Q: What chemical problem does this site pose?

A: The target is a bacterial Rieske 2Fe-2S domain-containing protein, and the site is mostly loops and strands. An antibody must cover aromatic and aliphatic side chains while also accommodating glutamates and polar backbone groups. The structures and outcomes here are all computer predictions, and none is a measurement.

Q: Here are the sequences, numbered sequentially along each chain and not by an antibody scheme.

Target: MKASSDYSPGTSRPAGEYPVGQASDFSERQARVFVINGIEIGVYRRGSRFYAYRNTCPHQGGPVCEGMVLGKVEPNVEGDRTITGERFSEDLLHIVCPWHGYEYDLTTGRCVTDSRMRLRTHDVVQRGEELYVRA

Starting antibody: VH: QVQLQESGPGLVKPSETLSLTCSISGVSVSGSTWSWIRQSPGKGLEWIGYILYRGRTYYNPSLKSRLTISVDTSKNQFSLKITSVTAADTAVYYCASLKLGYEGAFYYWGQGTPVTVSS VL: EIVLTQSPATLSVSPGGRASLSCRASQSVRNYLSWYQQKPGQAPRLVIYGASNRATDISPRFSGSRSGTDFNLTISRMQSGDFAVYFCQQSNSMRRTFGQGTKLEIK

Each step is compared with the template, the best design so far. What does heavy R56Y do in CDR-H2?

A: Predicted binding is weaker. Arginine lies against target L70, hydrogen-bonds to the G71 backbone and forms a salt bridge with E103. Tyrosine rests against target V73 and E103 without those polar links, which may explain the loss.

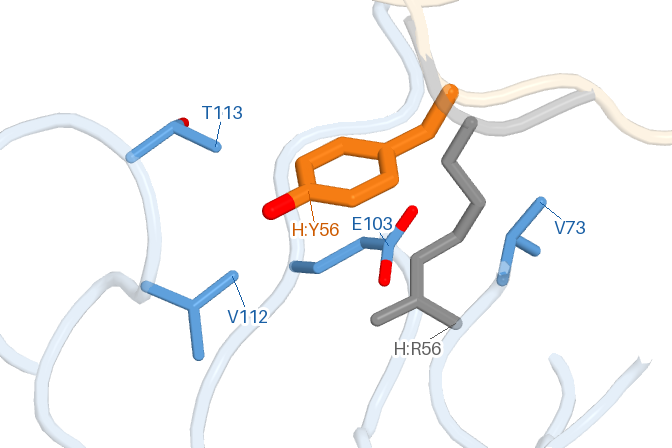
Heavy R56Y near target V73, E103, V112 and T113, with the old side chain gray, the new one orange and target residues blue. Only one of the repeated predictions is pictured each time, with dashes for its possible hydrogen bonds; some don't hold up in repeat predictions, and the text doesn't count them.

Q: What about heavy L98A/E103S in CDR-H3?

A: Computed binding goes down sharply. In the template, heavy L98 meets target H100, and heavy E103 lies along target W99. The variant has no reliable placement. Shortening both side chains plausibly removes support for this target loop, but their effects cannot be separated.

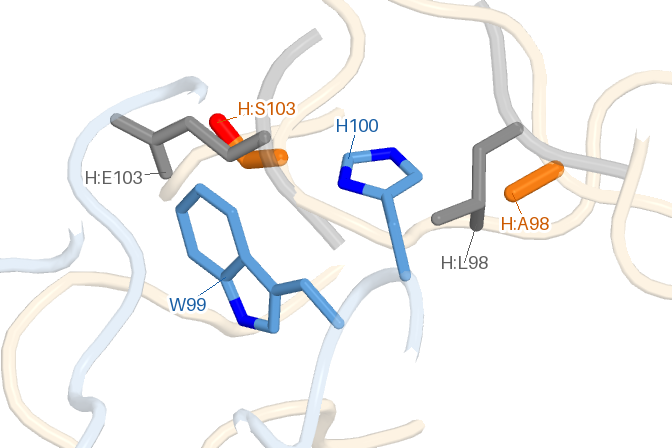
Heavy L98A/E103S with target W99 and H100.

Q: And heavy Y53M/G104S, in CDR-H2 and CDR-H3?

A: The pair is predicted to weaken binding greatly. Heavy Y53 contacts target Y102 and T113, hydrogen-bonding to the latter, while heavy G104 grazes target W99. Methionine lacks the hydroxyl, and serine may crowd the space glycine leaves. With the variant's position uncertain, either could be responsible.

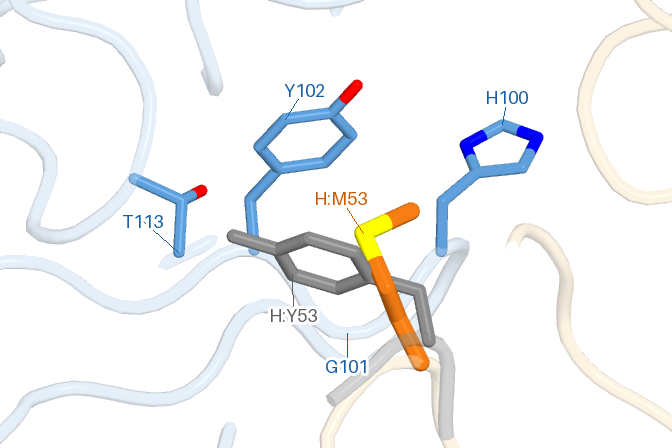
Heavy Y53M with target H100, G101, Y102 and T113.

Q: How does heavy R56G/L98W fare?

A: Predicted binding is about unchanged, so the template stays. Glycine gives up arginine's polar links and only brushes target V73 and F88. Tryptophan reaches target H59 as well as H100. New hydrogen bonds also join the heavy E103 backbone to target H100, and light R96 to the target W99 backbone. Gains around this loop may offset losses in CDR-H2.

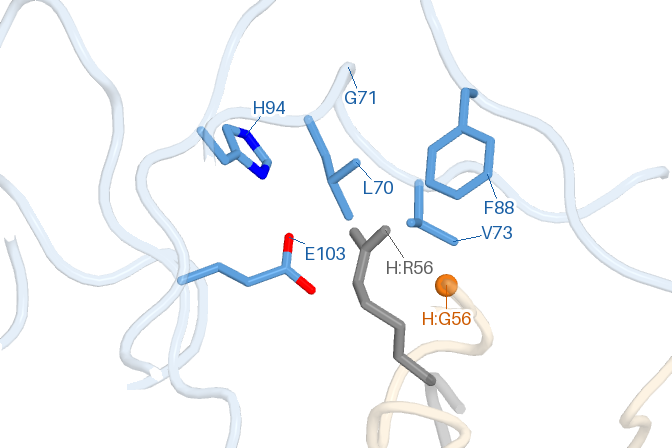
Heavy R56G with target L70, G71, V73, F88, H94 and E103.

Q: What happens with light S91R in CDR-L3?

A: It is expected to be a much weaker binder. Serine hydrogen-bonds to target W99 through its backbone, and the arginine variant cannot be placed with confidence. Arginine has the same backbone groups, so the trouble may be fitting a long, charged side chain beside the indole.

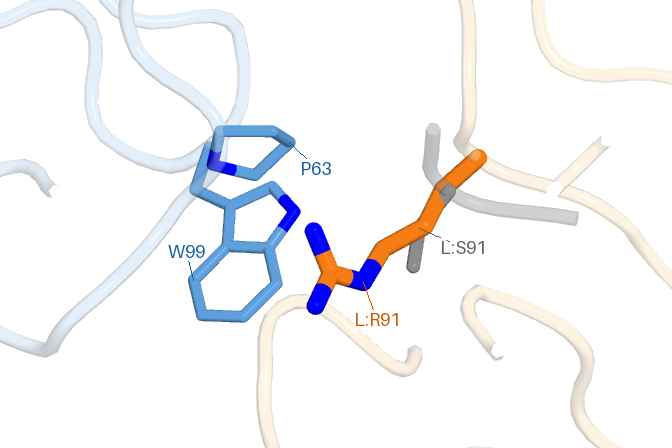
Light S91R overlaid on the earlier pose, with target P63 and W99.

Q: And heavy Y53Q?

A: This design is predicted to bind more tightly and becomes the template. Glutamine gives up tyrosine's contact and hydrogen bond with target T113, keeps touching Y102, and hydrogen-bonds to the H100 backbone. Its flexible amide seems to suit the loop's backbone better than the ring suits T113.

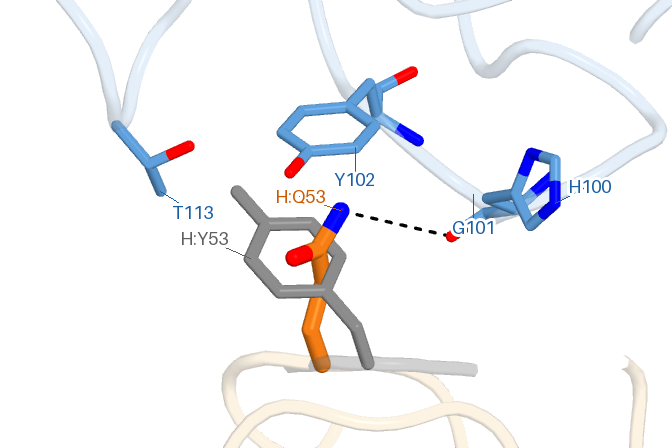
Heavy Y53Q with target H100, G101, Y102 and T113.

Q: What does heavy E103L do?

A: Predicted binding is far weaker. Glutamate lies against target W99, whereas the leucine variant finds no dependable pose. Leucine might seem a natural partner for tryptophan, but glutamate's unbranched stem or charged tip may matter more than hydrophobicity.

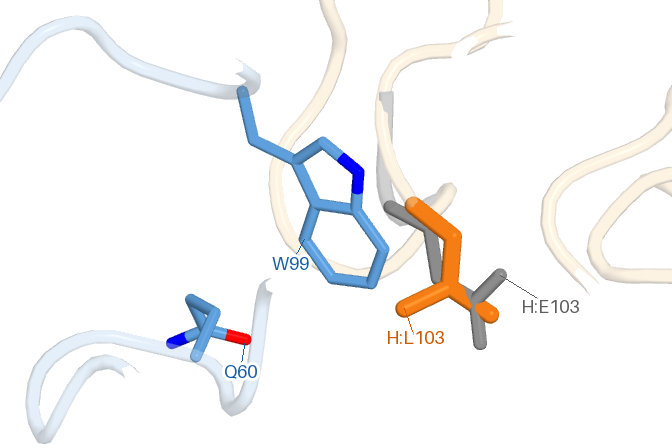
Heavy E103L overlaid on the earlier pose, with target Q60 and W99.

Q: What about heavy R56Y with heavy Q53 present?

A: Computed binding holds roughly level, and the template keeps arginine. Of arginine's contacts with target L70, G71, V73 and E103, tyrosine retains only L70. However, heavy R54 now forms a salt bridge with target E103, and light M94 gains contact with target G67. The replacement bridge may explain why the substitution is tolerated this time.

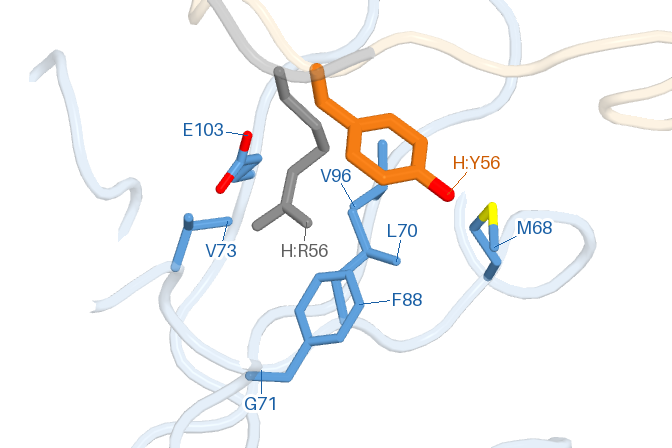
Heavy R56Y with target L70, G71, V73, E103 and neighboring residues.

Q: And light R96F in CDR-L3?

A: The variant is predicted to bind far more weakly. Arginine hydrogen-bonds to the backbone of target P98, which a phenyl ring cannot do. No trustworthy pose emerges, so losing that bond is a likely but unconfirmed cause.

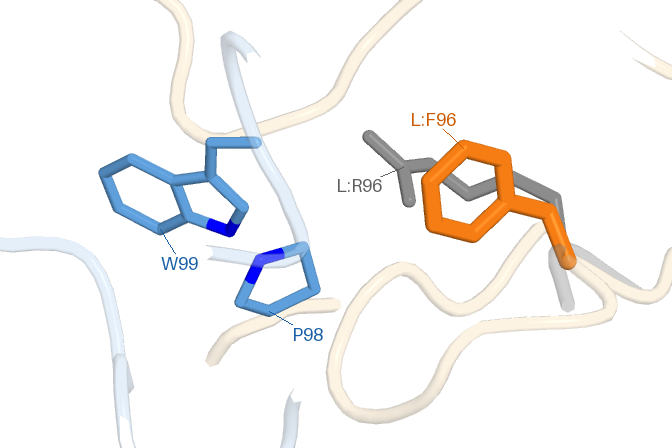
Light R96F overlaid on the earlier pose, with target P98 and W99.

Q: How does heavy Q53Y/L100F compare?

A: Computed binding goes down a long way. The restored tyrosine touches target T113 but loses glutamine's contact with Y102 and its bond to the H100 backbone. In CDR-H3, leucine meets target H100, while phenylalanine meets Q60 instead. Both substitutions give up contact with that histidine. The loss fits the earlier preference for glutamine, though phenylalanine's share is unknown.

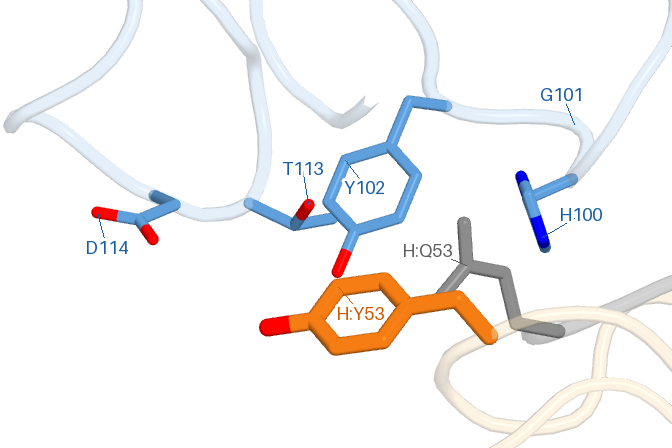
Heavy Q53Y with target H100, G101, Y102, T113 and D114.

Q: What about heavy E103G?

A: A much weaker binder is expected. Where glutamate lies along target W99, glycine only skims W99 and H100. Heavy R56 also loses its packing against target E103. Since leucine fails to replace glutamate too, the position seems to need a particular shape or polarity as well as bulk.

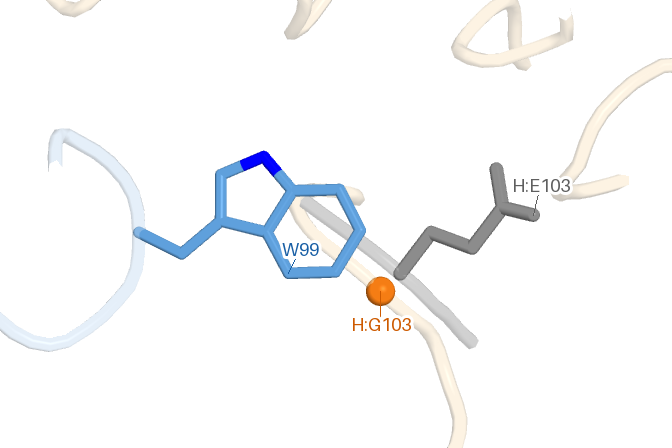
Heavy E103G with target W99.

Q: And light Y32F/N92D, in CDR-L1 and CDR-L3?

A: Predicted binding is much weaker. Tyrosine touches target P63 and W99, but phenylalanine keeps only W99. Asparagine sits lightly near target P63, E66 and P98, while aspartate forms a salt bridge with target K2 and approaches the like-charged E40. The antibody shifts, losing the heavy T33 bond to the target H100 backbone and the packing of heavy R54 and light R30 against target T113 and E66, respectively. Charge repulsion, the missing hydroxyl or both could be responsible.

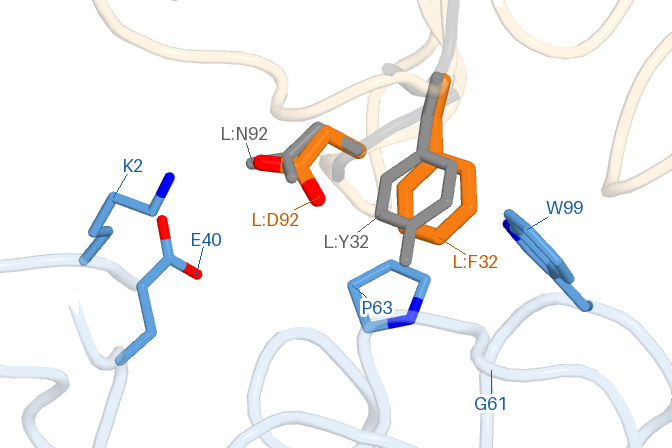
Light Y32F/N92D with the old binder overlaid on the new pose, near target K2, E40, G61, P63 and W99.

Q: What does heavy G101R do in CDR-H3?

A: It is predicted to weaken binding severely. Glycine makes only glancing contact with target Q60, and the variant's placement is unresolved. The contacts do not explain the loss, though arginine may lack room or disfavor a bend that glycine permits.

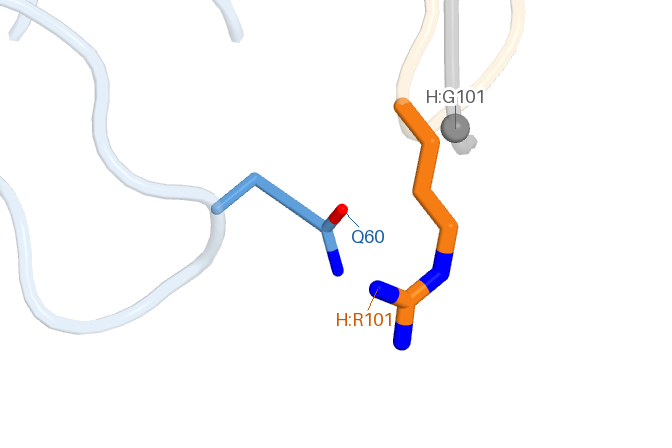
Heavy G101R overlaid on the earlier pose, with target Q60.

Q: And heavy G55R/light S91Y?

A: Predicted binding is stronger, and both substitutions enter the template. In CDR-H2, glycine is at the fringe of target E86, and arginine just reaches E86 and V73. Light Y91 keeps the backbone hydrogen bond to target W99 and now also packs against it. The heavy E103 backbone gains a bond to target H100, and light M94 gains contact with target G67. A neutral ring may suit W99 in a way that light R91 does not, but neither substitution is tested alone.

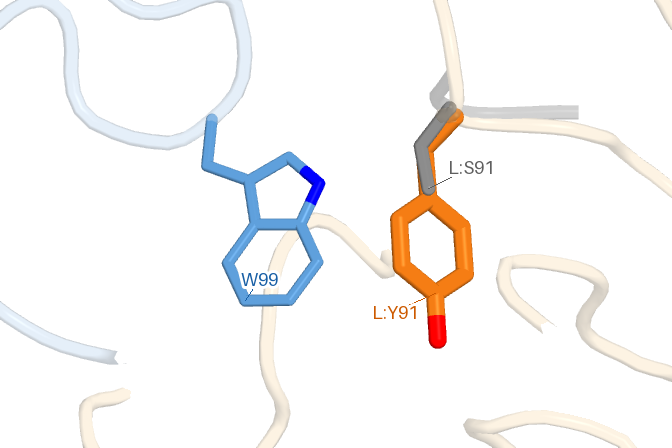
Light S91Y with target W99.

Q: What about light N92L?

A: Computed binding goes down steeply. Asparagine only borders target P63, E66 and P98, whereas leucine presses against E66. Light R30 loses its packing against that glutamate, and heavy R56 loses target F88. Leucine may intrude on a charged patch better suited to a small, neutral, polar neighbor.

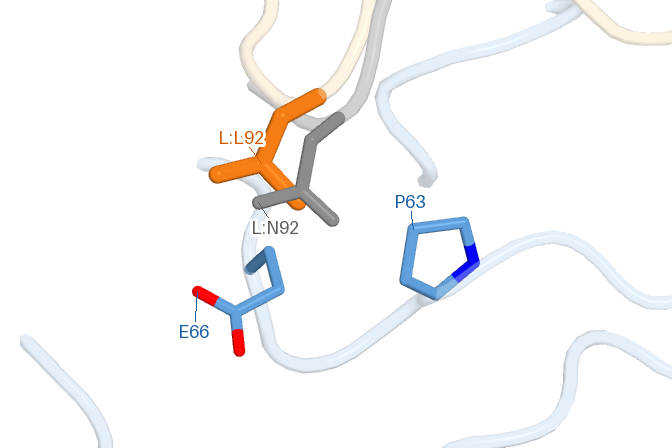
Light N92L with target P63 and E66.

Q: Which design is best overall?

A: The one carrying heavy Y53Q/G55R and light S91Y. It has a confidently modeled interface and is predicted to bind far more tightly than the start.

Final antibody: VH: QVQLQESGPGLVKPSETLSLTCSISGVSVSGSTWSWIRQSPGKGLEWIGYILQRRRTYYNPSLKSRLTISVDTSKNQFSLKITSVTAADTAVYYCASLKLGYEGAFYYWGQGTPVTVSS VL: EIVLTQSPATLSVSPGGRASLSCRASQSVRNYLSWYQQKPGQAPRLVIYGASNRATDISPRFSGSRSGTDFNLTISRMQSGDFAVYFCQQYNSMRRTFGQGTKLEIK

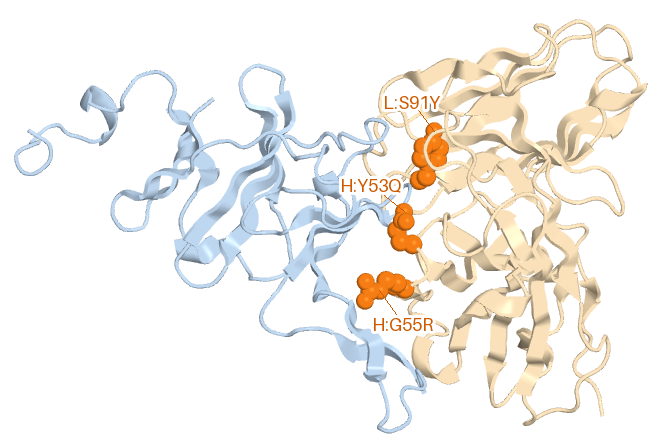
The final complex, with the target pale blue, the binder pale orange and side chains that differ from the start as orange spheres.

Q: What does this target want from a binder?

A: The predictions favor a close fit around target P98, W99 and H100. Light R96, heavy T33 and heavy Q53 offer hydrogen-bonding side chains to that loop's backbone. Light Y32, light Y91 and heavy E103 surround W99, while heavy L98 meets H100, where a large hydrophobic side chain seems suitable.

Around this center, heavy L52, heavy Y58 and light M94 provide nonpolar contact with target G101, M68 and nearby residues. Light R30 pairs with target E40 and E66, and heavy R56 with target E103, although heavy R56 can be replaced in some contexts.

The predictions favor keeping heavy G101, heavy E103, light N92 and light R96. They argue against arginine at light 91 and, less certainly, against adding negative charge near target E40. Above all, they discourage trading these polar residues for hydrophobic ones simply to add contact.